Our starting design was a nanobody modelled against cold shock protein CspA from Alphaproteobacteria, with all three CDRs gathered over the target's aromatic-rich sheet.

The target sequence was: MATGTVKWFNATKGYGFIQSDSGGKDVFLHISAVERAGLSTVNEGAKVSFDVMSNRGKESAENLKVL

The nanobody began as: EVQLVESGGGLVQPGGSLRLSCAASGRTSNIIVMAWYRQAPGKGRELVAGIFLDVGTRYADSVKGRFTISRDNAKNTLYLQMNSLRPEDTAVYYCVAEVQRRGSSTIYPSDLVEYWGQGTLVTVSS

Co-folded model of the target and the binder:
Amino acid sequence: MATGTVKWFNATKGYGFIQSDSGGKDVFLHISAVERAGLSTVNEGAKVSFDVMSNRGKESAENLKVL
Amino acid sequence: EVQLVESGGGLVQPGGSLRLSCAASGRTSNIIVMAWYRQAPGKGRELVAGIFLDVGTRYADSVKGRFTISRDNAKNTLYLQMNSLRPEDTAVYYCVAEVQRRGSSTIYPSDLVEYWGQGTLVTVSS
């Protein structure tokens, strides 16, 4: 489990990025993870917890929760 | 720099199928989104389907259940399988890639560059 801040999210495009509290690369956030958390979107600046999935050096968020 | 080349368009009868292909070349390792857009005569461009870092897909409501987006990462090729085609699907279909600028681990909207292919025409008519 990781924590961070939603850097930006565009619900029309269906994705955004999270700035991880641990630093490093921004974490990709797909709208499906937002919808699974019961939300239609997330606000820039929202504090979140999430799991990081890595595939071929690219990191994405799963199990998103707004804190 | 990314280059996109579409193929697979053509004339098809209602109820028929087509498969569009989009070959990506250049700096393809920085692509974070690939998508199909379409532009019908006299209308603006609209998102048809998108695929996001292989973690999710998104479809326009008008094509759900009929179109399937997929990507072959080894070939850097995006596909759109179009089934049960209708006359209202007639449009120029564009392949689009959103590419992260090199040199940063932090990503703002201004760090993304969109590349568009030249388009492939799909005509659905009896």

Numbering runs sequentially along each chain, without an antibody scheme. CDR1 lay against target Y15 and F17, CDR2 covered target F28 and H30, and CDR3 reached target W8, K13 and D26. Both the structures and the effects came from computation, with nothing measured in an experiment. Each mutant was built from, and compared with, the best design so far, which we'll call the template.

We began in CDR3 with S105N, where the serine rested on target K25 and paired its backbone with that of target D26. Against the target, the S105N form was predicted to perform on a par with the template. Asparagine only grazed both residues, and the serine stayed.

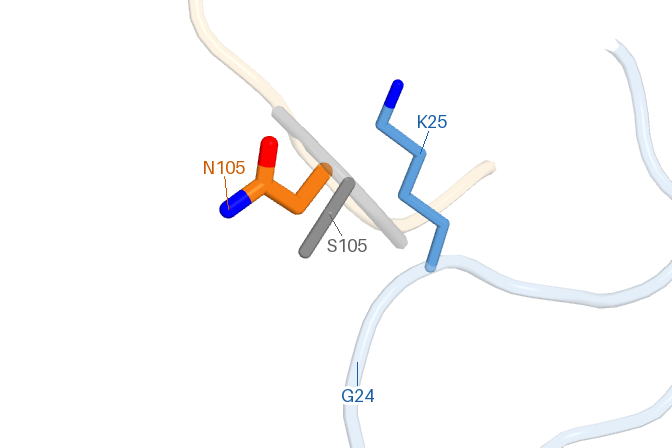
S105N is shown near target G24 and K25, with the old side chain gray, the new one orange and target residues blue. Dashes in these pictures mark polar contacts in a single prediction; the text counts only contacts that most of the models share.

L53R replaced a CDR2 leucine that lay against target F28 and K58. The prediction: no change in binding. The mutant could not be placed reliably, so its contacts offered no explanation.

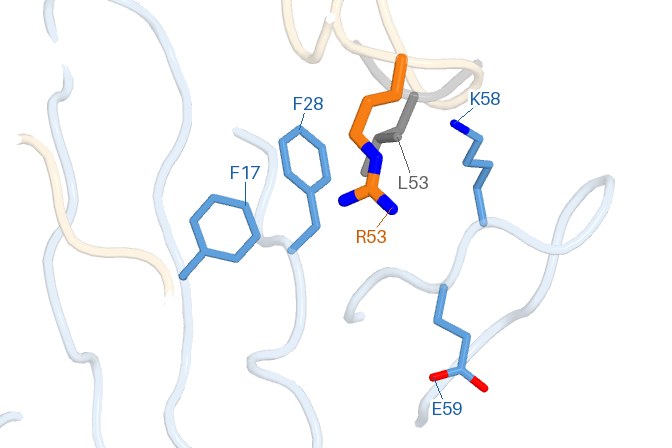
L53R is shown with target F17, F28, K58 and E59.

In CDR1, S29D altered a serine that just brushed target K58. All told, this variant was expected to bind no differently. Its pose was uncertain, though the serine probably had little to lose.

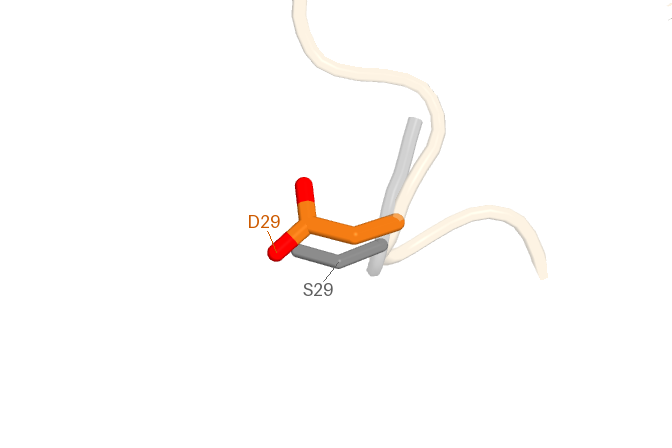
S29D is shown with no target residue near enough to draw.

Next came I32V, V33W and L53N together. In CDR1, I32 touched target Y15 and F17, and V33 touched the same tyrosine, while CDR2's L53 met target F28 and K58. This form was predicted to match the template. Tryptophan added contact with target K13, but valine only skimmed target Y15 and asparagine kept just target K58. Gains and losses may have cancelled.

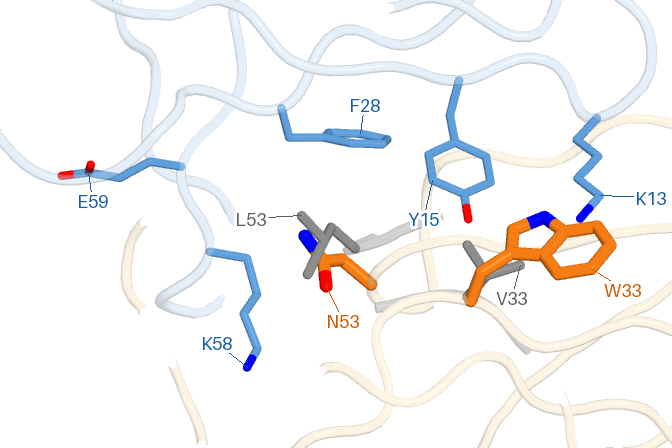
L53N and V33W are shown with target K13, Y15, F28, K58 and E59.

R58S, T106W and Y108R followed. CDR2's R58 hydrogen-bonded to the backbone of target A11 and T12 and leaned on target G14 and I31. In CDR3, T106 grazed target K7 and D26, and Y108 rested on that lysine. The computed result: a worse binder. With no dependable pose, no single substitution could be blamed, and the starting design remained the template.

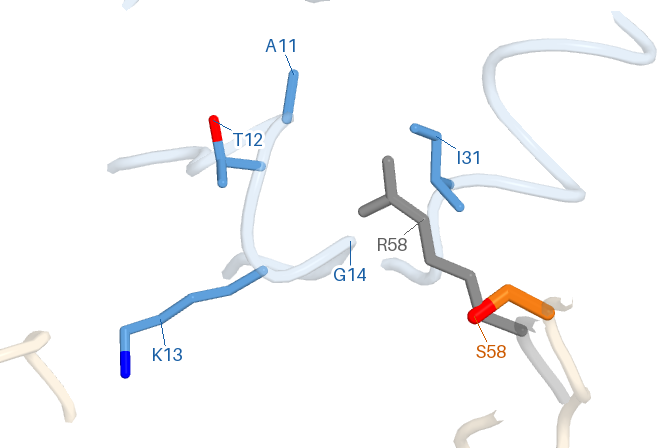
R58S is shown with target A11, T12, K13, G14 and I31.

Another mutant combined F52Y, E98D and T106S. CDR2's F52 sat among target Y15, F28 and H30. In CDR3, E98 formed a salt bridge with target K13 and a hydrogen bond with target Y15, while T106 hardly reached the target. All told, this variant was predicted to bind more strongly, and it became the template. Tyrosine kept the aromatic contacts and added a hydrogen bond to the backbone of target K13. Aspartate preserved the glutamate's interactions, and serine hydrogen-bonded to target K7, which lost its bond to binder I107. The new polar contacts plausibly helped, though none was tested alone.

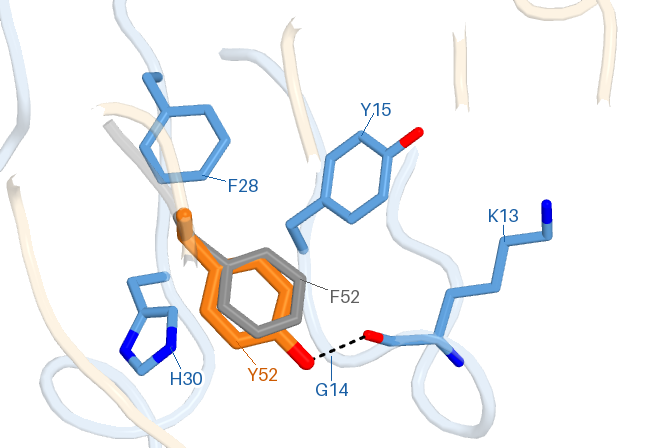
F52Y is shown with target K13, G14, Y15, F28 and H30.

S105N, I107T and P109L all fell in CDR3. Binder S105 paired with target D26, binder I107 made backbone hydrogen bonds with target W8 and D26 and touched target F17, and the proline lay on target W8. In the model, this form performed on a par with the template. All three positions largely let go, but binder S110 picked up target K7, W8 and F17, perhaps compensating.

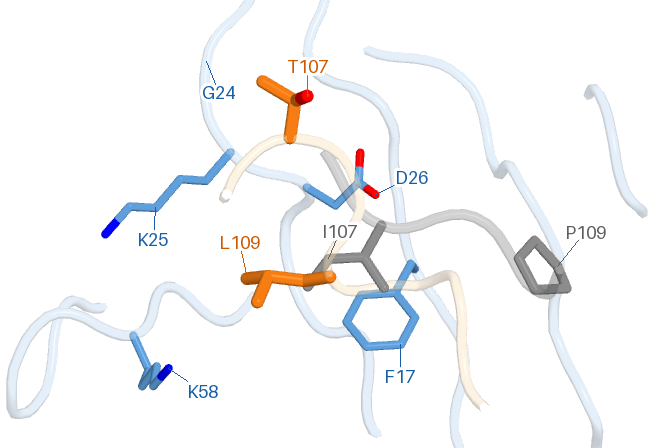
I107T and P109L are shown with target F17, G24, K25, D26 and K58, the old binder overlaid on the new pose.

R58Y came with two reversions, D98E and S106T. The arginine had held the backbone of target A11 and T12, the aspartate target K13 and Y15, and the serine target K7. The prediction: a worse binder, so the template stood. No trustworthy pose emerged, leaving the cause unresolved.

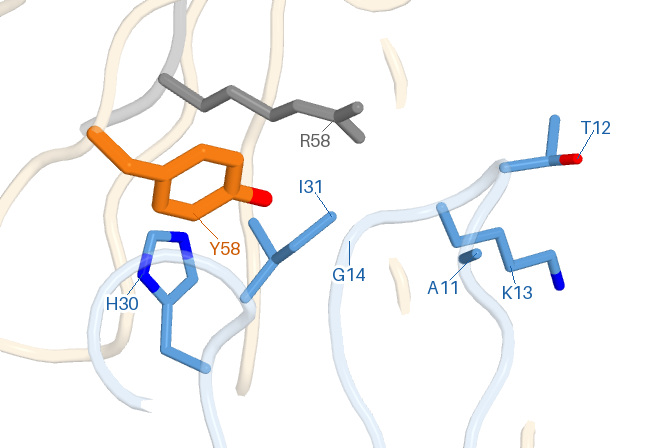
R58Y is shown with target A11, T12, K13, G14, H30 and I31.

D98V removed the CDR3 carboxylate that bonded to target K13 and Y15. All told, the variant was computed to bind no differently. Valine lost both bonds and merely brushed the tyrosine, while binder I32 gained contact with target K58. Exposed salt bridges often contribute little because water competes for the charges, which may have applied here.

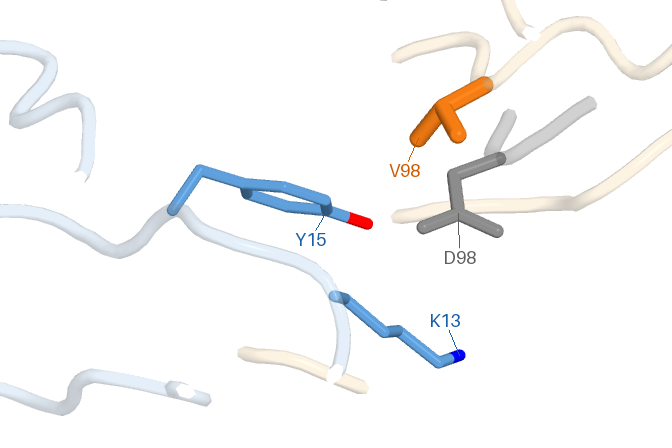
D98V is shown with target K13 and Y15.

S105A returned to the CDR3 serine beside target K25 and D26. Against the target, this form was predicted to do as well as the template. Alanine kept both the packing and the backbone hydrogen bond, suggesting that the hydroxyl was dispensable.

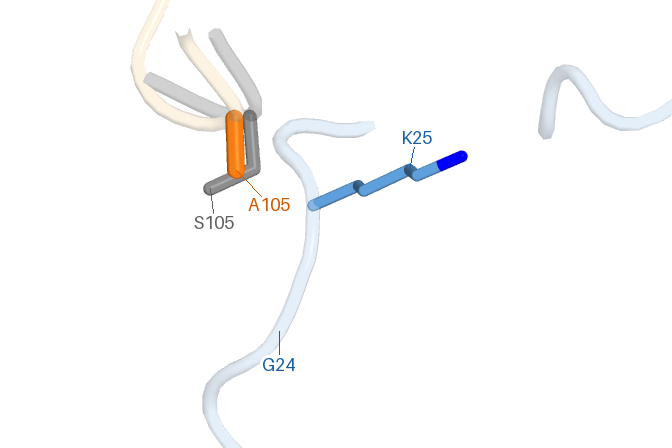
S105A is shown with target G24 and K25.

Y52E replaced the CDR2 tyrosine that nestled among target Y15, F28 and H30 and bonded to the backbone of target K13. The modelled outcome: a far worse binder. There was no reliable pose to inspect, but a flexible, charged side chain was probably a poor substitute for a ring on this aromatic patch.

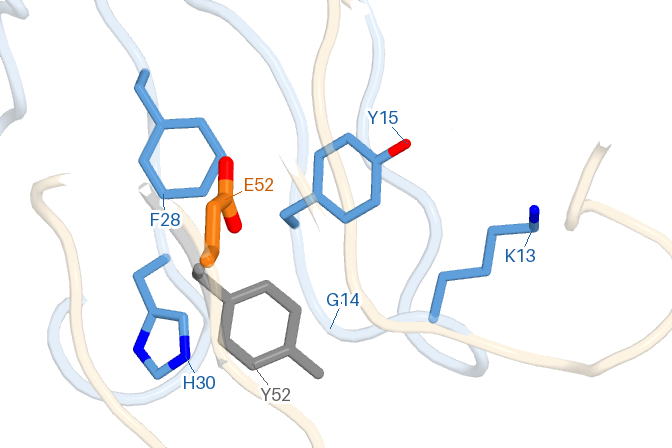
Y52E is shown with target K13, G14, Y15, F28 and H30, the mutant overlaid on the earlier design's pose.

Y108T took away the CDR3 ring resting on target K7. Overall, the variant was expected to bind much as the template did. Threonine only skimmed target K7 and W8, and contacts shifted elsewhere, so this ring seemed replaceable.

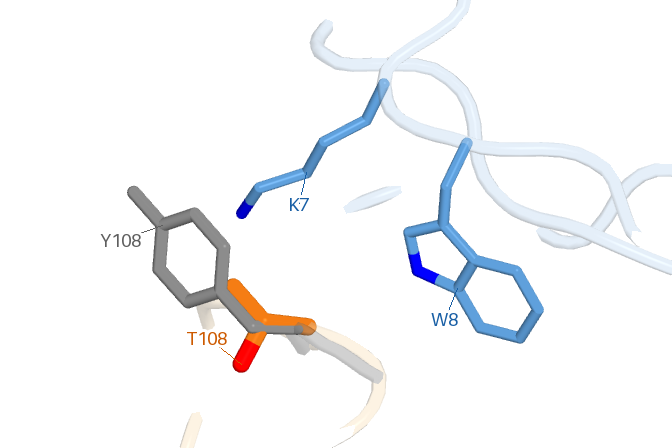
Y108T is shown with target K7 and W8.

Then came D54G, D98E and L112I. CDR2's D54 had a salt bridge to target R56 and a backbone hydrogen bond with target N55. In CDR3, D98 held target K13 and Y15, and L112 touched target W8 and Y15. This form was predicted to perform level with the template. Glycine kept only the backbone bond, glutamate did the aspartate's job, and isoleucine retained target W8. The lost contacts apparently mattered little.

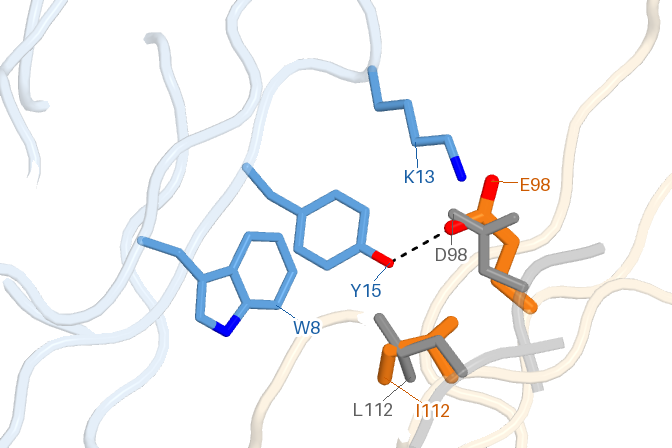
D98E and L112I are shown with target W8, K13 and Y15.

I107V trimmed the CDR3 residue that lay on target F17 and made backbone bonds with target W8 and D26. The prediction: no change in binding, and so no change of template. Valine kept all those interactions, so the extra carbon was probably unnecessary.

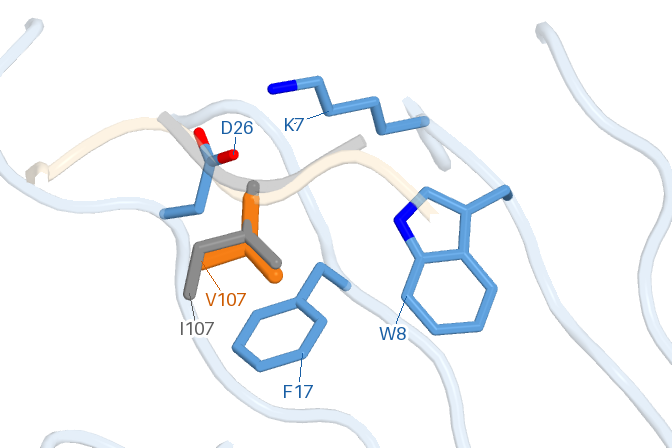
I107V is shown with target K7, W8, F17 and D26.

R58N exchanged the CDR2 arginine that bonded to the backbone of target A11 and T12 and touched target I31. All told, this variant was predicted to bind far more strongly, and it became the template. Asparagine kept target I31 and both packed against and hydrogen-bonded to target H30. Nearby, binder Y52 traded target K13 and Y15 for target S60, while binder S29 gained a backbone bond with target K58. A compact, neutral amide may have fitted here better than a long cation. Serine and tyrosine had appeared at this position only alongside other substitutions, so they gave no clean comparison.

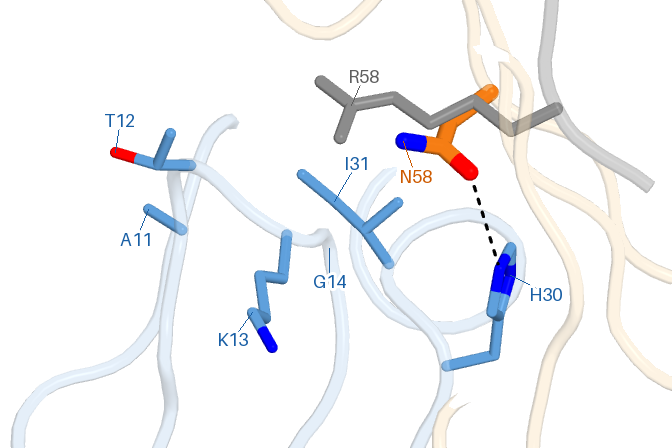
R58N is shown with target A11, T12, K13, G14, H30 and I31.

G56L put a side chain on a CDR2 glycine that scarcely reached target H30 and S32. Against the target, this form was predicted to perform better than the template, and it was carried forward. Leucine settled onto target F28 and H30, probably burying more nonpolar surface. Binder Y52 regained target K13 and Y15, although CDR1 lost contacts with target F28 and K58.

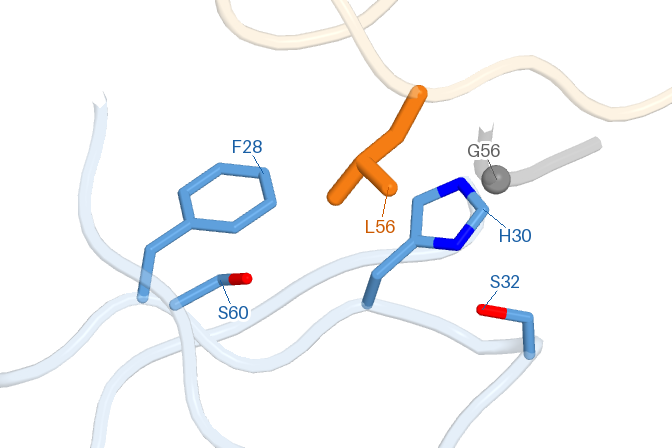
G56L is shown with target F28, H30, S32 and S60.

P109V changed the CDR3 proline that sat on target W8. The computed result: no change in binding, and the proline stayed. Valine made no lasting contact with the target, which suggested that the proline's packing was not essential.

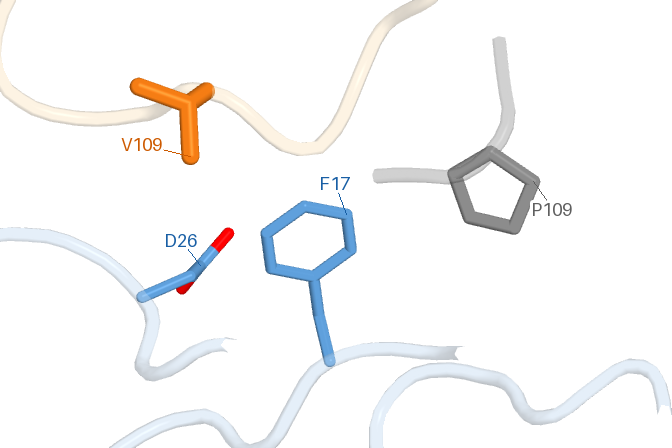
P109V is shown with target F17 and D26, the old binder overlaid on the new pose.

The best design in the series therefore carried F52Y, G56L, R58N, E98D and T106S. It was predicted to bind far better than the start, and its interface was modelled with confidence.

Its sequence was: EVQLVESGGGLVQPGGSLRLSCAASGRTSNIIVMAWYRQAPGKGRELVAGIYLDVLTNYADSVKGRFTISRDNAKNTLYLQMNSLRPEDTAVYYCVADVQRRGSSSIYPSDLVEYWGQGTLVTVSS

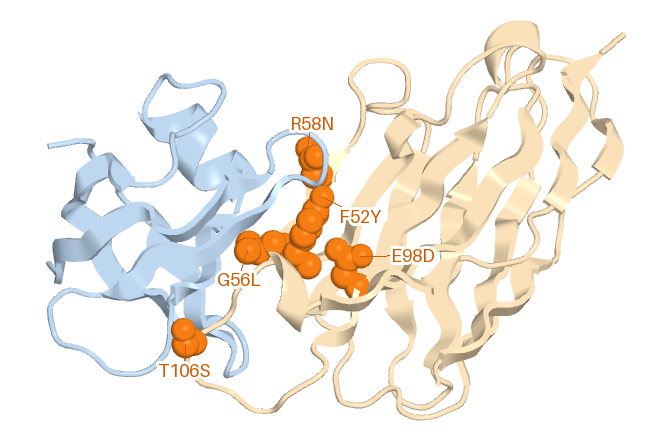
The whole final complex is shown with the target pale blue, the binder pale orange and side chains that differ from the start as orange spheres.

So what did this target want from a binder? Above all, the predictions favored a CDR2 fitted to target Y15, F28, H30 and I31. That meant an aromatic ring at binder position 52, a nonpolar leucine at 56 and asparagine at 58. In the final model that asparagine touched only target I31, so its earlier hydrogen bond was unlikely to be the whole explanation.

Around this core, the nonpolar binder residues I32, V33 and L53 covered more of the sheet. CDR3 supplied backbone hydrogen bonds with target W8 and D26, a serine at 106 for target K7, and acids at 98 and 114 for target K13. Binder positions 98, 105, 107, 108 and 109 each tolerated substitution without predicted gain. The clearest thing to avoid was trading the ring at binder position 52 for an acid. The predictions also disfavored the combinations that put serine or tyrosine at binder position 58.